# Substitutions in a minibinder against a Streptomyces serine/threonine protein kinase

Target, the kinase or possibly one domain of it: MPRRSPFRSLLALCTAAALSAGGSLPAAAAAPPASAAARAAPAAPTPSADWVRTEDAPSRISAELPGRAKPQETSVPVEEGEAVAARTYRVDLPGGGAGFTVHDVPGWRSTLREFLDGFLDSYNALADEPLNGRDVKETTVEGRQVLDARLVSEVPGPDGVAGFIRLVADGDHLVQIVTFGPAAEANPLGQTQARIVASLRFPATPPPAPD

Starting binder, 65 residues: NTRKELRRKLEMLYFFSLAGAMPLLAWLYRRRHGIEPEDLDEEAFFEENKERLEEVIEEELEEAE

Modelled complex:
């Protein structure tokens, strides 16, 4: 069957951009998401590898990952003759992967929902099976817009996929955290995602240190 | 103007998303084809998928007109 999801999502992205009364999301919850906060310090899973902090040098954004990351940088064209970088840091898991990407997004204004839809549309244009975003939650954490979603394939059985995505807007950077693997591993994948998310650090741009 | 702005937005959304989706896409490709991680040239895989997305973008721009 033709991949009609990308075309519908594209039209929705254009409509959402035109109908977007504001890029800011309503503060749907005055309190932080209780389940996400409650899981910030769960009993640590017993990973197959030591957790290692990885820093994206250009942005100084960092997070702990369940292993030593393999860095990969890609150039993303944004206008004729202009490109910005996306820098991905990933670790292989026994049946999947986890990592984060820091995207340079100077001057670009889109909602986190538009990024999620673009992620799904790009994946669905290239993969043989659809991946859906479920339980989409948009919030504000420490002054940053945040989106969380579950990634779920509709294929049952051993070929099923589960994943988790967090998008964080941080000025001229977009942070994307993704953990994915077999659907049967959704619980430990969620725990891995929560631990990476809890470890996410943005550079303190405090007043220059008195040093 | 409107076509150029739409293309720019599509390119940015799709190519940014591809950069972030590559670990998942590569993992699924390897799983489906029984390929060891070291046997997939991920840079070539990325460029091939980028070319496919460029075609998708062109088709969507033509349909939007």
């Amino acid at each position: 069957m033709p991949r009609r999801s990308p075309f519908r999502s594209l039209l929705a992205l254009c409509t959402a951009a035109a109908l977007s009364a504001g890029g800011s999301l309503p503060a749907a919850a005055a309190a932080p998401p209780a389940s996400a906060a409650a899981r910030a310090a769960p009993a640590a899973p017993t990973p197959s590898a030591d957790w290692v902090r990885t820093e994206d040098a250009p942005s100084r954004i960092s997070a702990e990952l369940p292993g030593r990351a393999k860095p990969q940088e890609t150039s993303v064209p944004v206008e004729e003759g202009e490109a910005v970088a996306a820098r991905t840091y990933r670790v292989d898991l026994p049946g999947g992967g986890a990592g984060f990407t820091v995207h340079d997004v100077p001057g670009w204004r889109s909602t986190l929902r538009e990024f999620l839809d673009g992620f799904l549309d790009s994946y669905n244009a290239l993969a043989d099976e659809p991946l859906n975003g479920r339980d989409v939650k948009e919030t504000t954490v420490e002054g940053r817009q945040v989106l969380d979603a579950r990634l779920v394939s509709e294929v049952p059985g051993p070929d099923g996929v589960a994943g988790f995505i967090r998008l964080v807007a941080d000025g001229d950077h977009l942070v994307q955290i993704v953990t994915f693997g077999p659907a049967a591993e959704a619980n430990p994948l969620g725990q891995t995602q929560a631990r990476i998310v809890a470890s996410l650090r943005f550079p303190a741009t405090p007043p220059p240190a008195p040093d | 103007n409107t076509r150029k702005e739409l293309r720019r937005k599509l390119e940015m959304l799709y190519f940014f998303s591809l950069a972030g989706a590559m670990p998942l896409l590569a993992w699924l490709y390897r799983r489906r084809h029984g390929i060891e991680p070291e046997d997939l040239d991920e840079e070539a895989f990325f460029e091939e998928n980028k070319e496919r997305l460029e075609e998708v973008i062109e088709e969507e721009l033509e349909e939007a007109e």

The target site comprised a sheet, including Thr74, Val84, His103 and Phe180, and a helical face running from Phe115 to Leu126, with acidic residues around the margins. The binder's first helix supplied most of the contacts, and its second helix reached target Thr74, Arg90, Ser122 and Leu126. Structures were computed, and the effects of substitutions were inferred from the modelled interface rather than measured.

Each candidate was built on the running best and compared with it. Substitutions always refer to the binder.

## Contacts with the sheet and the target helix

The candidate p.Trp27Tyr + p.Glu42Gly scored below the starting design. Binder Trp27 had rested against target Gly95, Gly96, Val161 and Phe180 to Pro182, hydrogen-bonding to the Gly95 backbone, while binder Glu42 had paired with target Arg90. The candidate could not be placed reliably, and either the smaller ring or the missing charge could have been responsible.

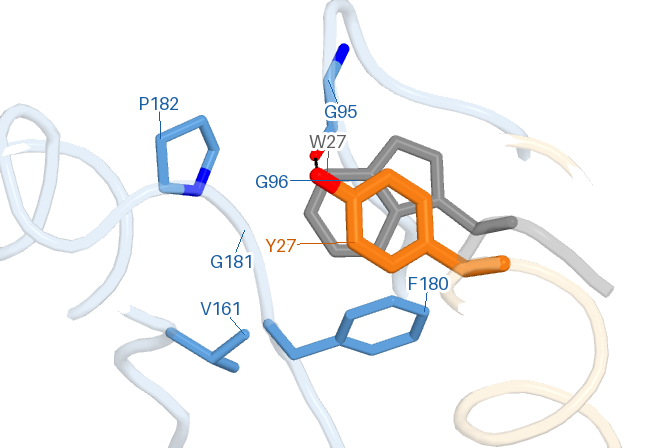
Binder p.Trp27Tyr is shown near target Gly95, Val161 and Phe180, with the old side chain gray, the new one orange and target residues blue. Dashes in these pictures mark polar contacts in a single prediction; only those that persist from model to model count as bonds in the text.

For p.Ala19Glu + p.Leu53Val, the predicted effect was negative. Binder Ala19 had only grazed target Thr74, Ala86 and Thr88, and binder Leu53 had contacted target Ser122 and Leu126. No dependable pose emerged. Burying a carboxylate against the sheet or shortening the leucine might each have been costly.

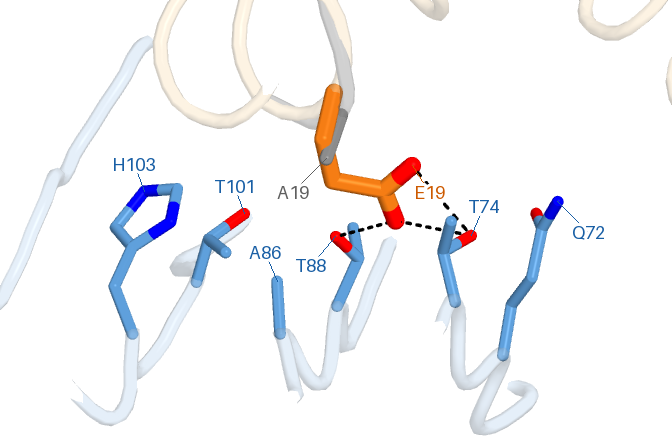
Binder p.Ala19Glu is shown with target Thr74, Ala86, Thr88 and His103.

With p.Leu13Lys, the binder scored far above the starting design and became the running best. The leucine, on the first helix, had lain against target Trp108, Glu114 and Phe115, whereas lysine formed a salt bridge with target Asp121. The binder shifted, its Lys9 losing a bridge to target Glu114 and its Phe16 leaving target Val76. The new charge pair probably outweighed these losses.

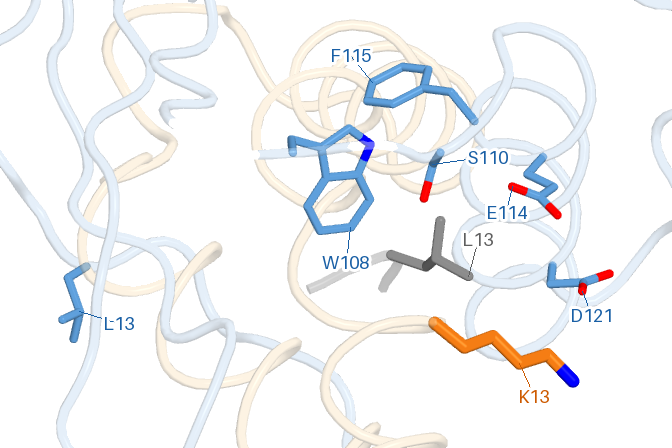
Binder p.Leu13Lys is shown with target Trp108, Glu114, Phe115 and Asp121.

## Packing around target Thr74 to Glu79

The predicted effect of p.Phe46Leu was neutral, and it was not kept. On the second helix, phenylalanine had packed against target Thr74, while leucine only brushed target Gln72 to Thr74. In the shifted pose, binder Ala19 gained contact with target Thr74 and a backbone hydrogen bond to target Thr88, possibly compensating.

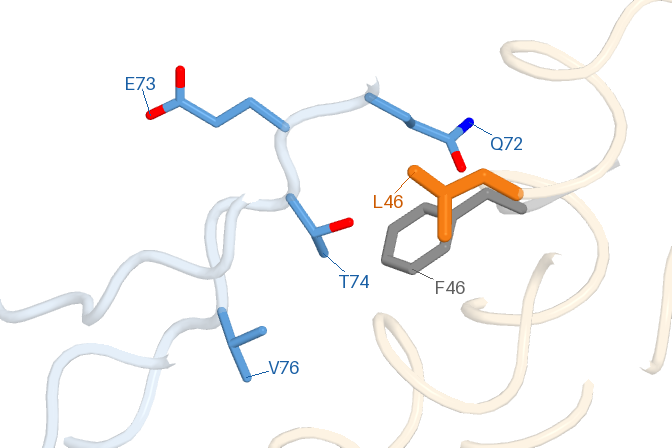
Binder p.Phe46Leu is shown beside target Gln72, Glu73 and Thr74.

The pair p.Phe16Val + p.Leu25Met scored below the running best. Binder Phe16 had spanned target Val78, Val84, Val105, Trp108 and Phe115, but valine reached only His103 and Phe115. Methionine retained the leucine's contacts with target Tyr123 and Leu126 and added Ser122. Reduced hydrophobic coverage was a plausible cause, although neither substitution was tried alone.

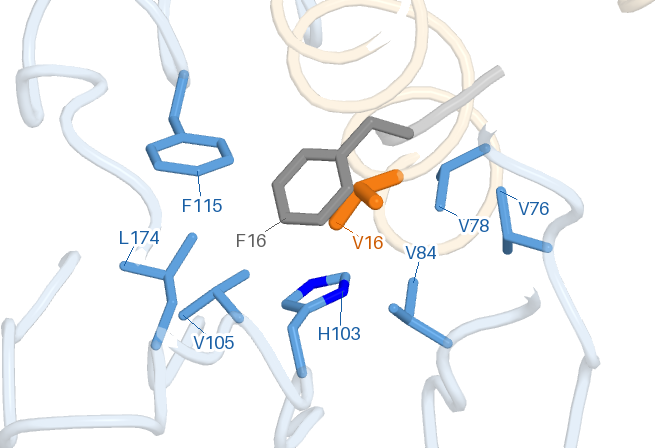
Binder p.Phe16Val is shown among target Val78, Val84, His103 and Phe115.

Adding a hydroxyl through p.Phe15Tyr had a negative predicted effect. The ring moved from target Pro77 to Val76, and neighbouring binder Phe16 exchanged target Val78 for His103. A more polar ring may have suited this nonpolar stretch less well.

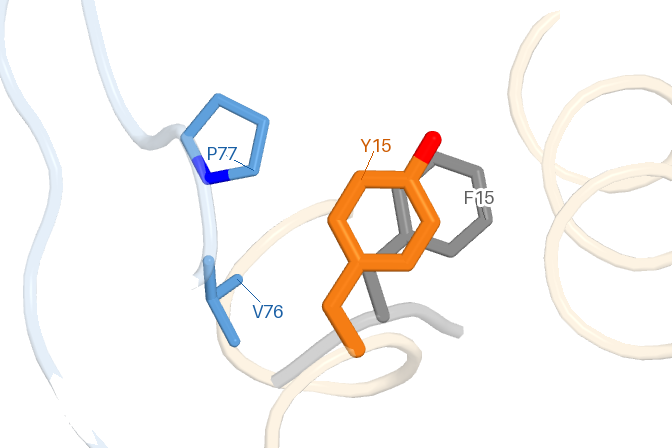
Binder p.Phe15Tyr is shown against target Val76 and Pro77.

The p.Arg8Asn candidate scored about level with the running best and was set aside. Arginine had leaned on target Glu79, whereas asparagine found no lasting partner. The starting design's salt bridge at this position was already absent from the running best, which may explain why the charge was dispensable.

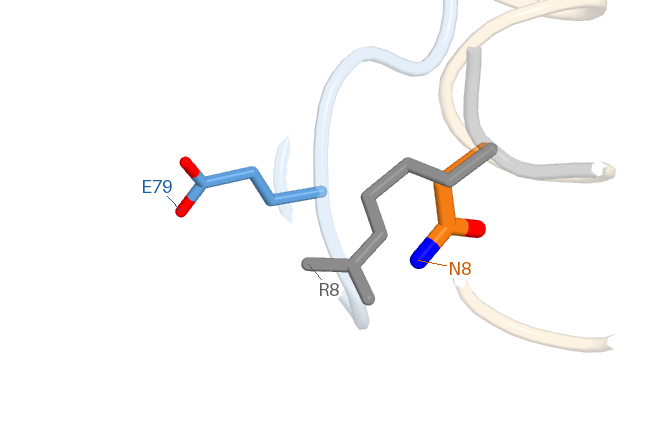
Binder p.Arg8Asn is shown near target Glu79.

## The binder loop and flanking charges

In the loop between the binder's helices, p.Leu40Phe scored below the running best. Neither side chain touched the target consistently, but the pose moved and binder Ser17 lost its packing against target Phe119. The bulkier ring presumably acted indirectly.

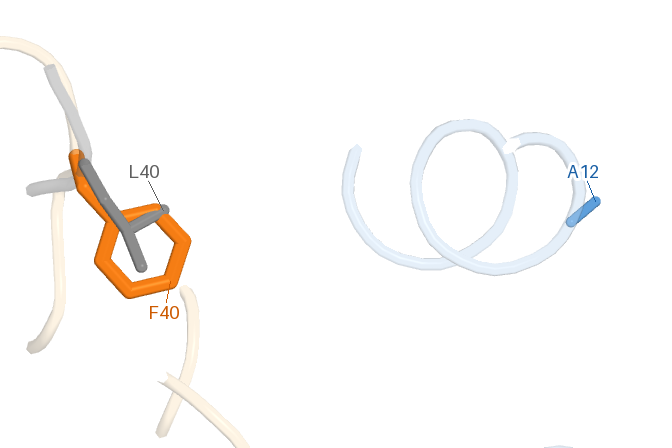
Binder p.Leu40Phe is shown with target Ala12.

Together, p.Arg32Lys + p.Glu42Gln had a negative predicted effect. Lysine preserved the salt bridge to target Asp128 but not arginine's packing against it. Glutamine met target Gln72 in place of the bridge to Arg90, and binder Pro23 also lost contact with that arginine. Either site could have accounted for the decline, despite the conservative chemistry.

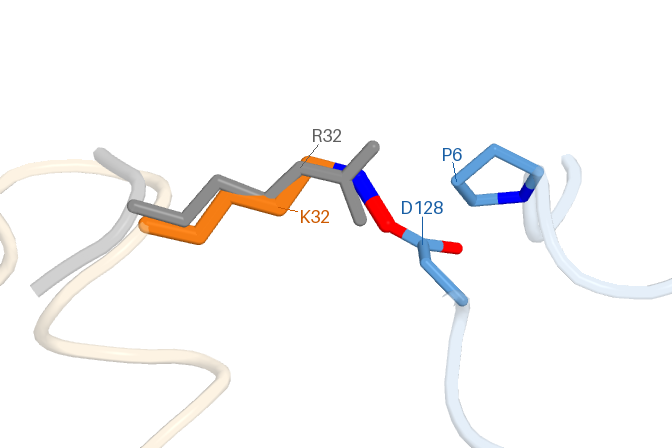
Binder p.Arg32Lys is shown with target Pro6 and Asp128.

## The central face and its periphery

The candidate p.Ala19Ile scored above the running best and replaced it. Where alanine had scarcely reached the sheet, isoleucine packed against target Thr74, Val84, Ala86 and His103, suggesting that it filled space suited to a larger nonpolar group. As the pose adjusted, binder Arg7 and Arg8 formed salt bridges with target Glu79 and Glu82, respectively, although binder Phe16 and Ser17 lost some packing.

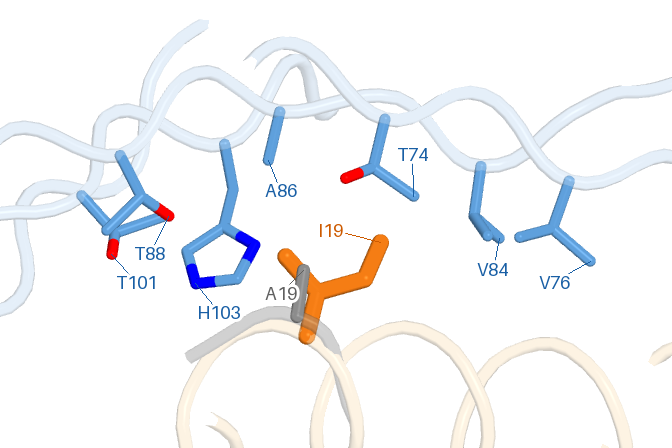
Binder p.Ala19Ile is shown among target Thr74, Val84, Ala86 and His103.

On the second helix, p.Glu59Ile made essentially no predicted difference and was not retained. Neither residue engaged the target steadily, so the added hydrophobic surface apparently had nothing to cover.

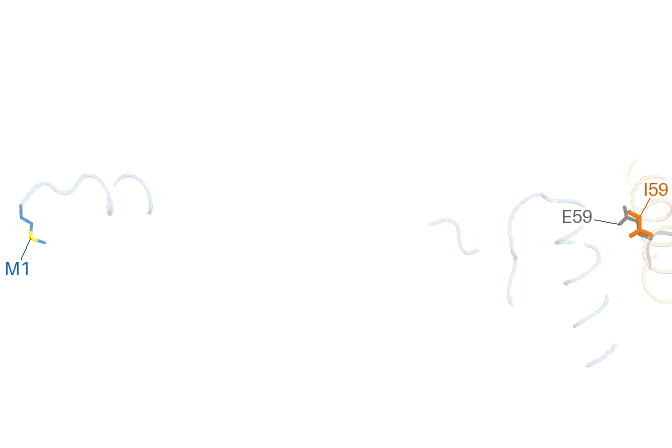
Binder p.Glu59Ile is shown with target Met1.

For p.Leu24Ser + p.Leu53Val, the predicted effect was strongly negative. Serine still touched target Tyr123 and Phe180, but a small polar group was probably a poor replacement for leucine against these rings. Valine lost the contacts of binder Leu53 with target Ser122 and Leu126. Both candidates containing p.Leu53Val had fared worse, yet neither isolated its contribution.

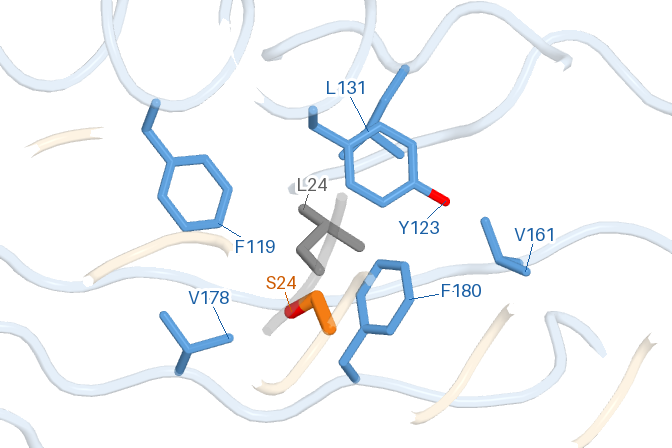
Binder p.Leu24Ser is shown with target Phe119, Tyr123 and Phe180.

The p.Ala21Ile candidate scored on a par with the running best, which kept alanine. Isoleucine extended the existing contact with target Phe119 to Ser122 and Tyr123 as the pose shifted. The contacts did not explain why this extra packing brought no benefit.

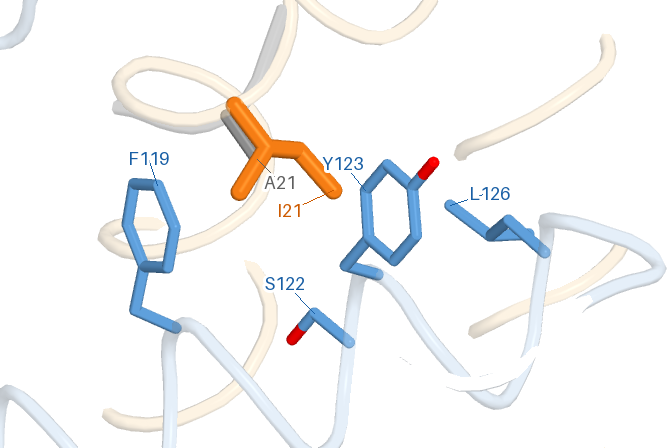
Binder p.Ala21Ile is shown beside target Phe119, Ser122 and Tyr123.

## The target's amino-terminal segment and hydrophobic centre

Introducing a charge with p.Tyr29Glu had a neutral predicted effect and was not carried forward. Tyrosine, late in the first helix, had rested on target Phe7, and glutamate made no persistent contact. That aromatic pairing outside the main site apparently contributed little.

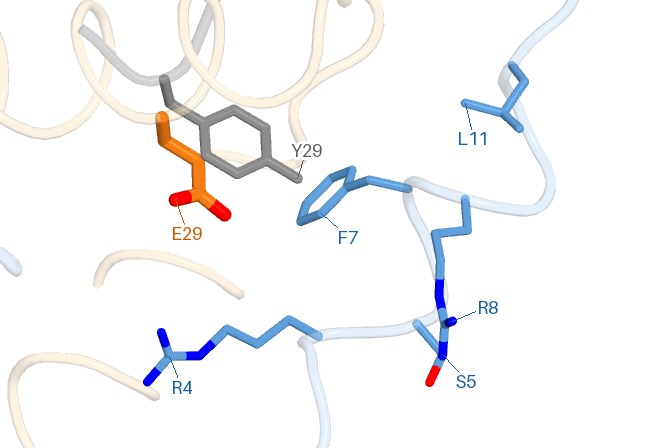
Binder p.Tyr29Glu is shown near target Arg4, Phe7 and Arg8.

The loop candidate p.Leu40Lys + p.Asp41Val scored far below the running best. Binder Leu40 had lacked a stable partner on the target, and binder Asp41 had only skimmed target Phe7 and Leu10. The candidate had no reliable pose, and these sparse contacts did not explain the drop. The loop's own conformation may have been disturbed.

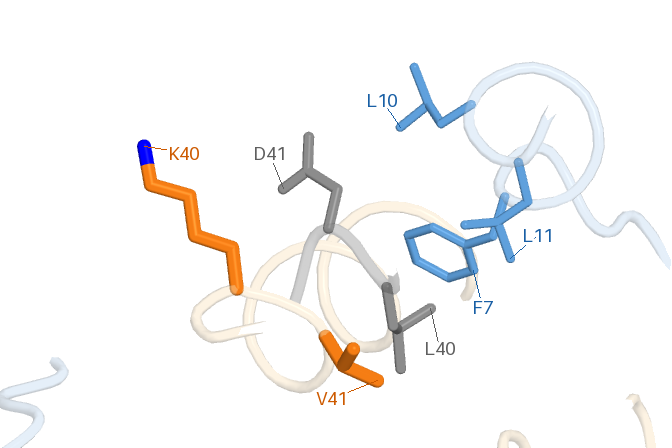
Binder p.Leu40Lys + p.Asp41Val is laid onto the earlier design's pose, beside target Phe7, Leu10 and Leu11.

The combination p.Phe16Ile + p.Ser17Gly had a positive predicted effect and became the running best. Phenylalanine had contacted target Val84 and His103 to Val105, whereas isoleucine settled against His103 and Phe115. Glycine gave up serine's hydrogen bonds to the backbone of target Gly118 and Phe119 and touched that helix only lightly. Valine had reached the same partners as isoleucine in a candidate that scored lower, so these contacts alone were no explanation. Isoleucine's extra carbon, the room left by glycine or the different surrounding sequence could have mattered.

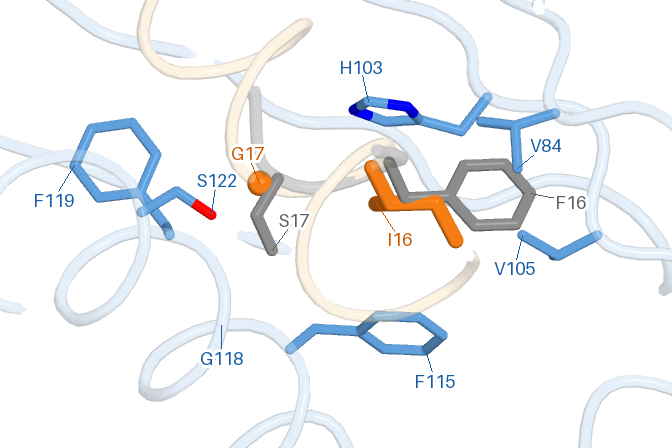
Binder p.Phe16Ile + p.Ser17Gly is shown with target His103, Phe115, Gly118 and Phe119.

With p.Asn49Leu, the binder scored about the same as the running best, and asparagine was kept. Leucine maintained the contact with target Leu126 and added Pro6, while binder Tyr29 reached target Cys14. Binder Arg52, however, lost its hydrogen bond to the target Leu126 backbone, perhaps cancelling any gain.

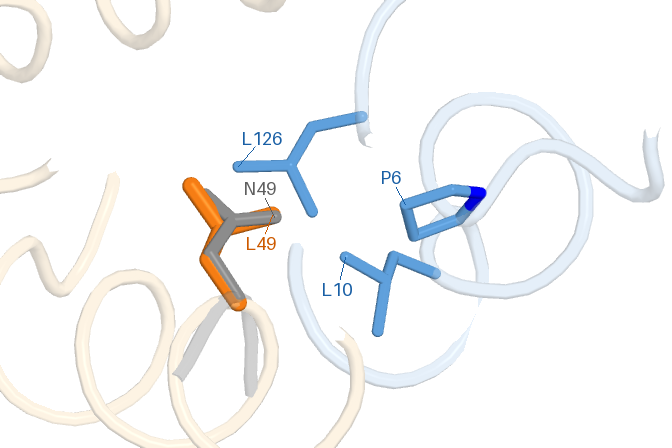
Binder p.Asn49Leu is shown with target Pro6, Leu10 and Leu126, the old binder laid onto the new pose.

## The interface as a whole

The best design overall carried p.Leu13Lys + p.Phe16Ile + p.Ser17Gly + p.Ala19Ile. It scored far above the starting design, and its interface was predicted with confidence.

Final binder: NTRKELRRKLEMKYFIGLIGAMPLLAWLYRRRHGIEPEDLDEEAFFEENKERLEEVIEEELEEAE

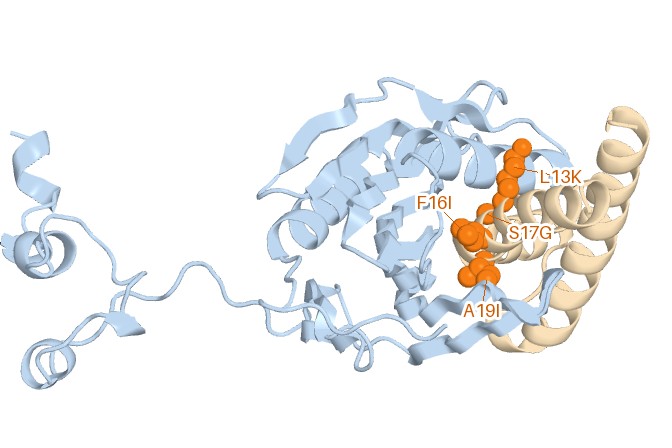
The final complex is shown with the target pale blue, the binder pale orange and the side chains that differ from the start as orange spheres.

The predictions favored a hydrophobic first helix bordered by complementary charges. The clearest preferences were for lysine at binder position 13, facing target Asp121, isoleucine at 19 against the sheet, and phenylalanine over tyrosine at 15. Binder Ile16 and Gly17 were favored as a pair. Less direct evidence, from double substitutions, supported keeping binder Leu24 and Trp27 around target Phe180, binder Leu53 against target Leu126, and binder Arg32 and Glu42 opposite target Asp128 and Arg90, respectively.

The same predictions argued against smaller or polar replacements at binder positions 24, 27 and 53, an acid at 19, and the changes tried in the loop at 40 and 41. Extra hydrophobic surface at 21, 49 or 59 offered no computed advantage.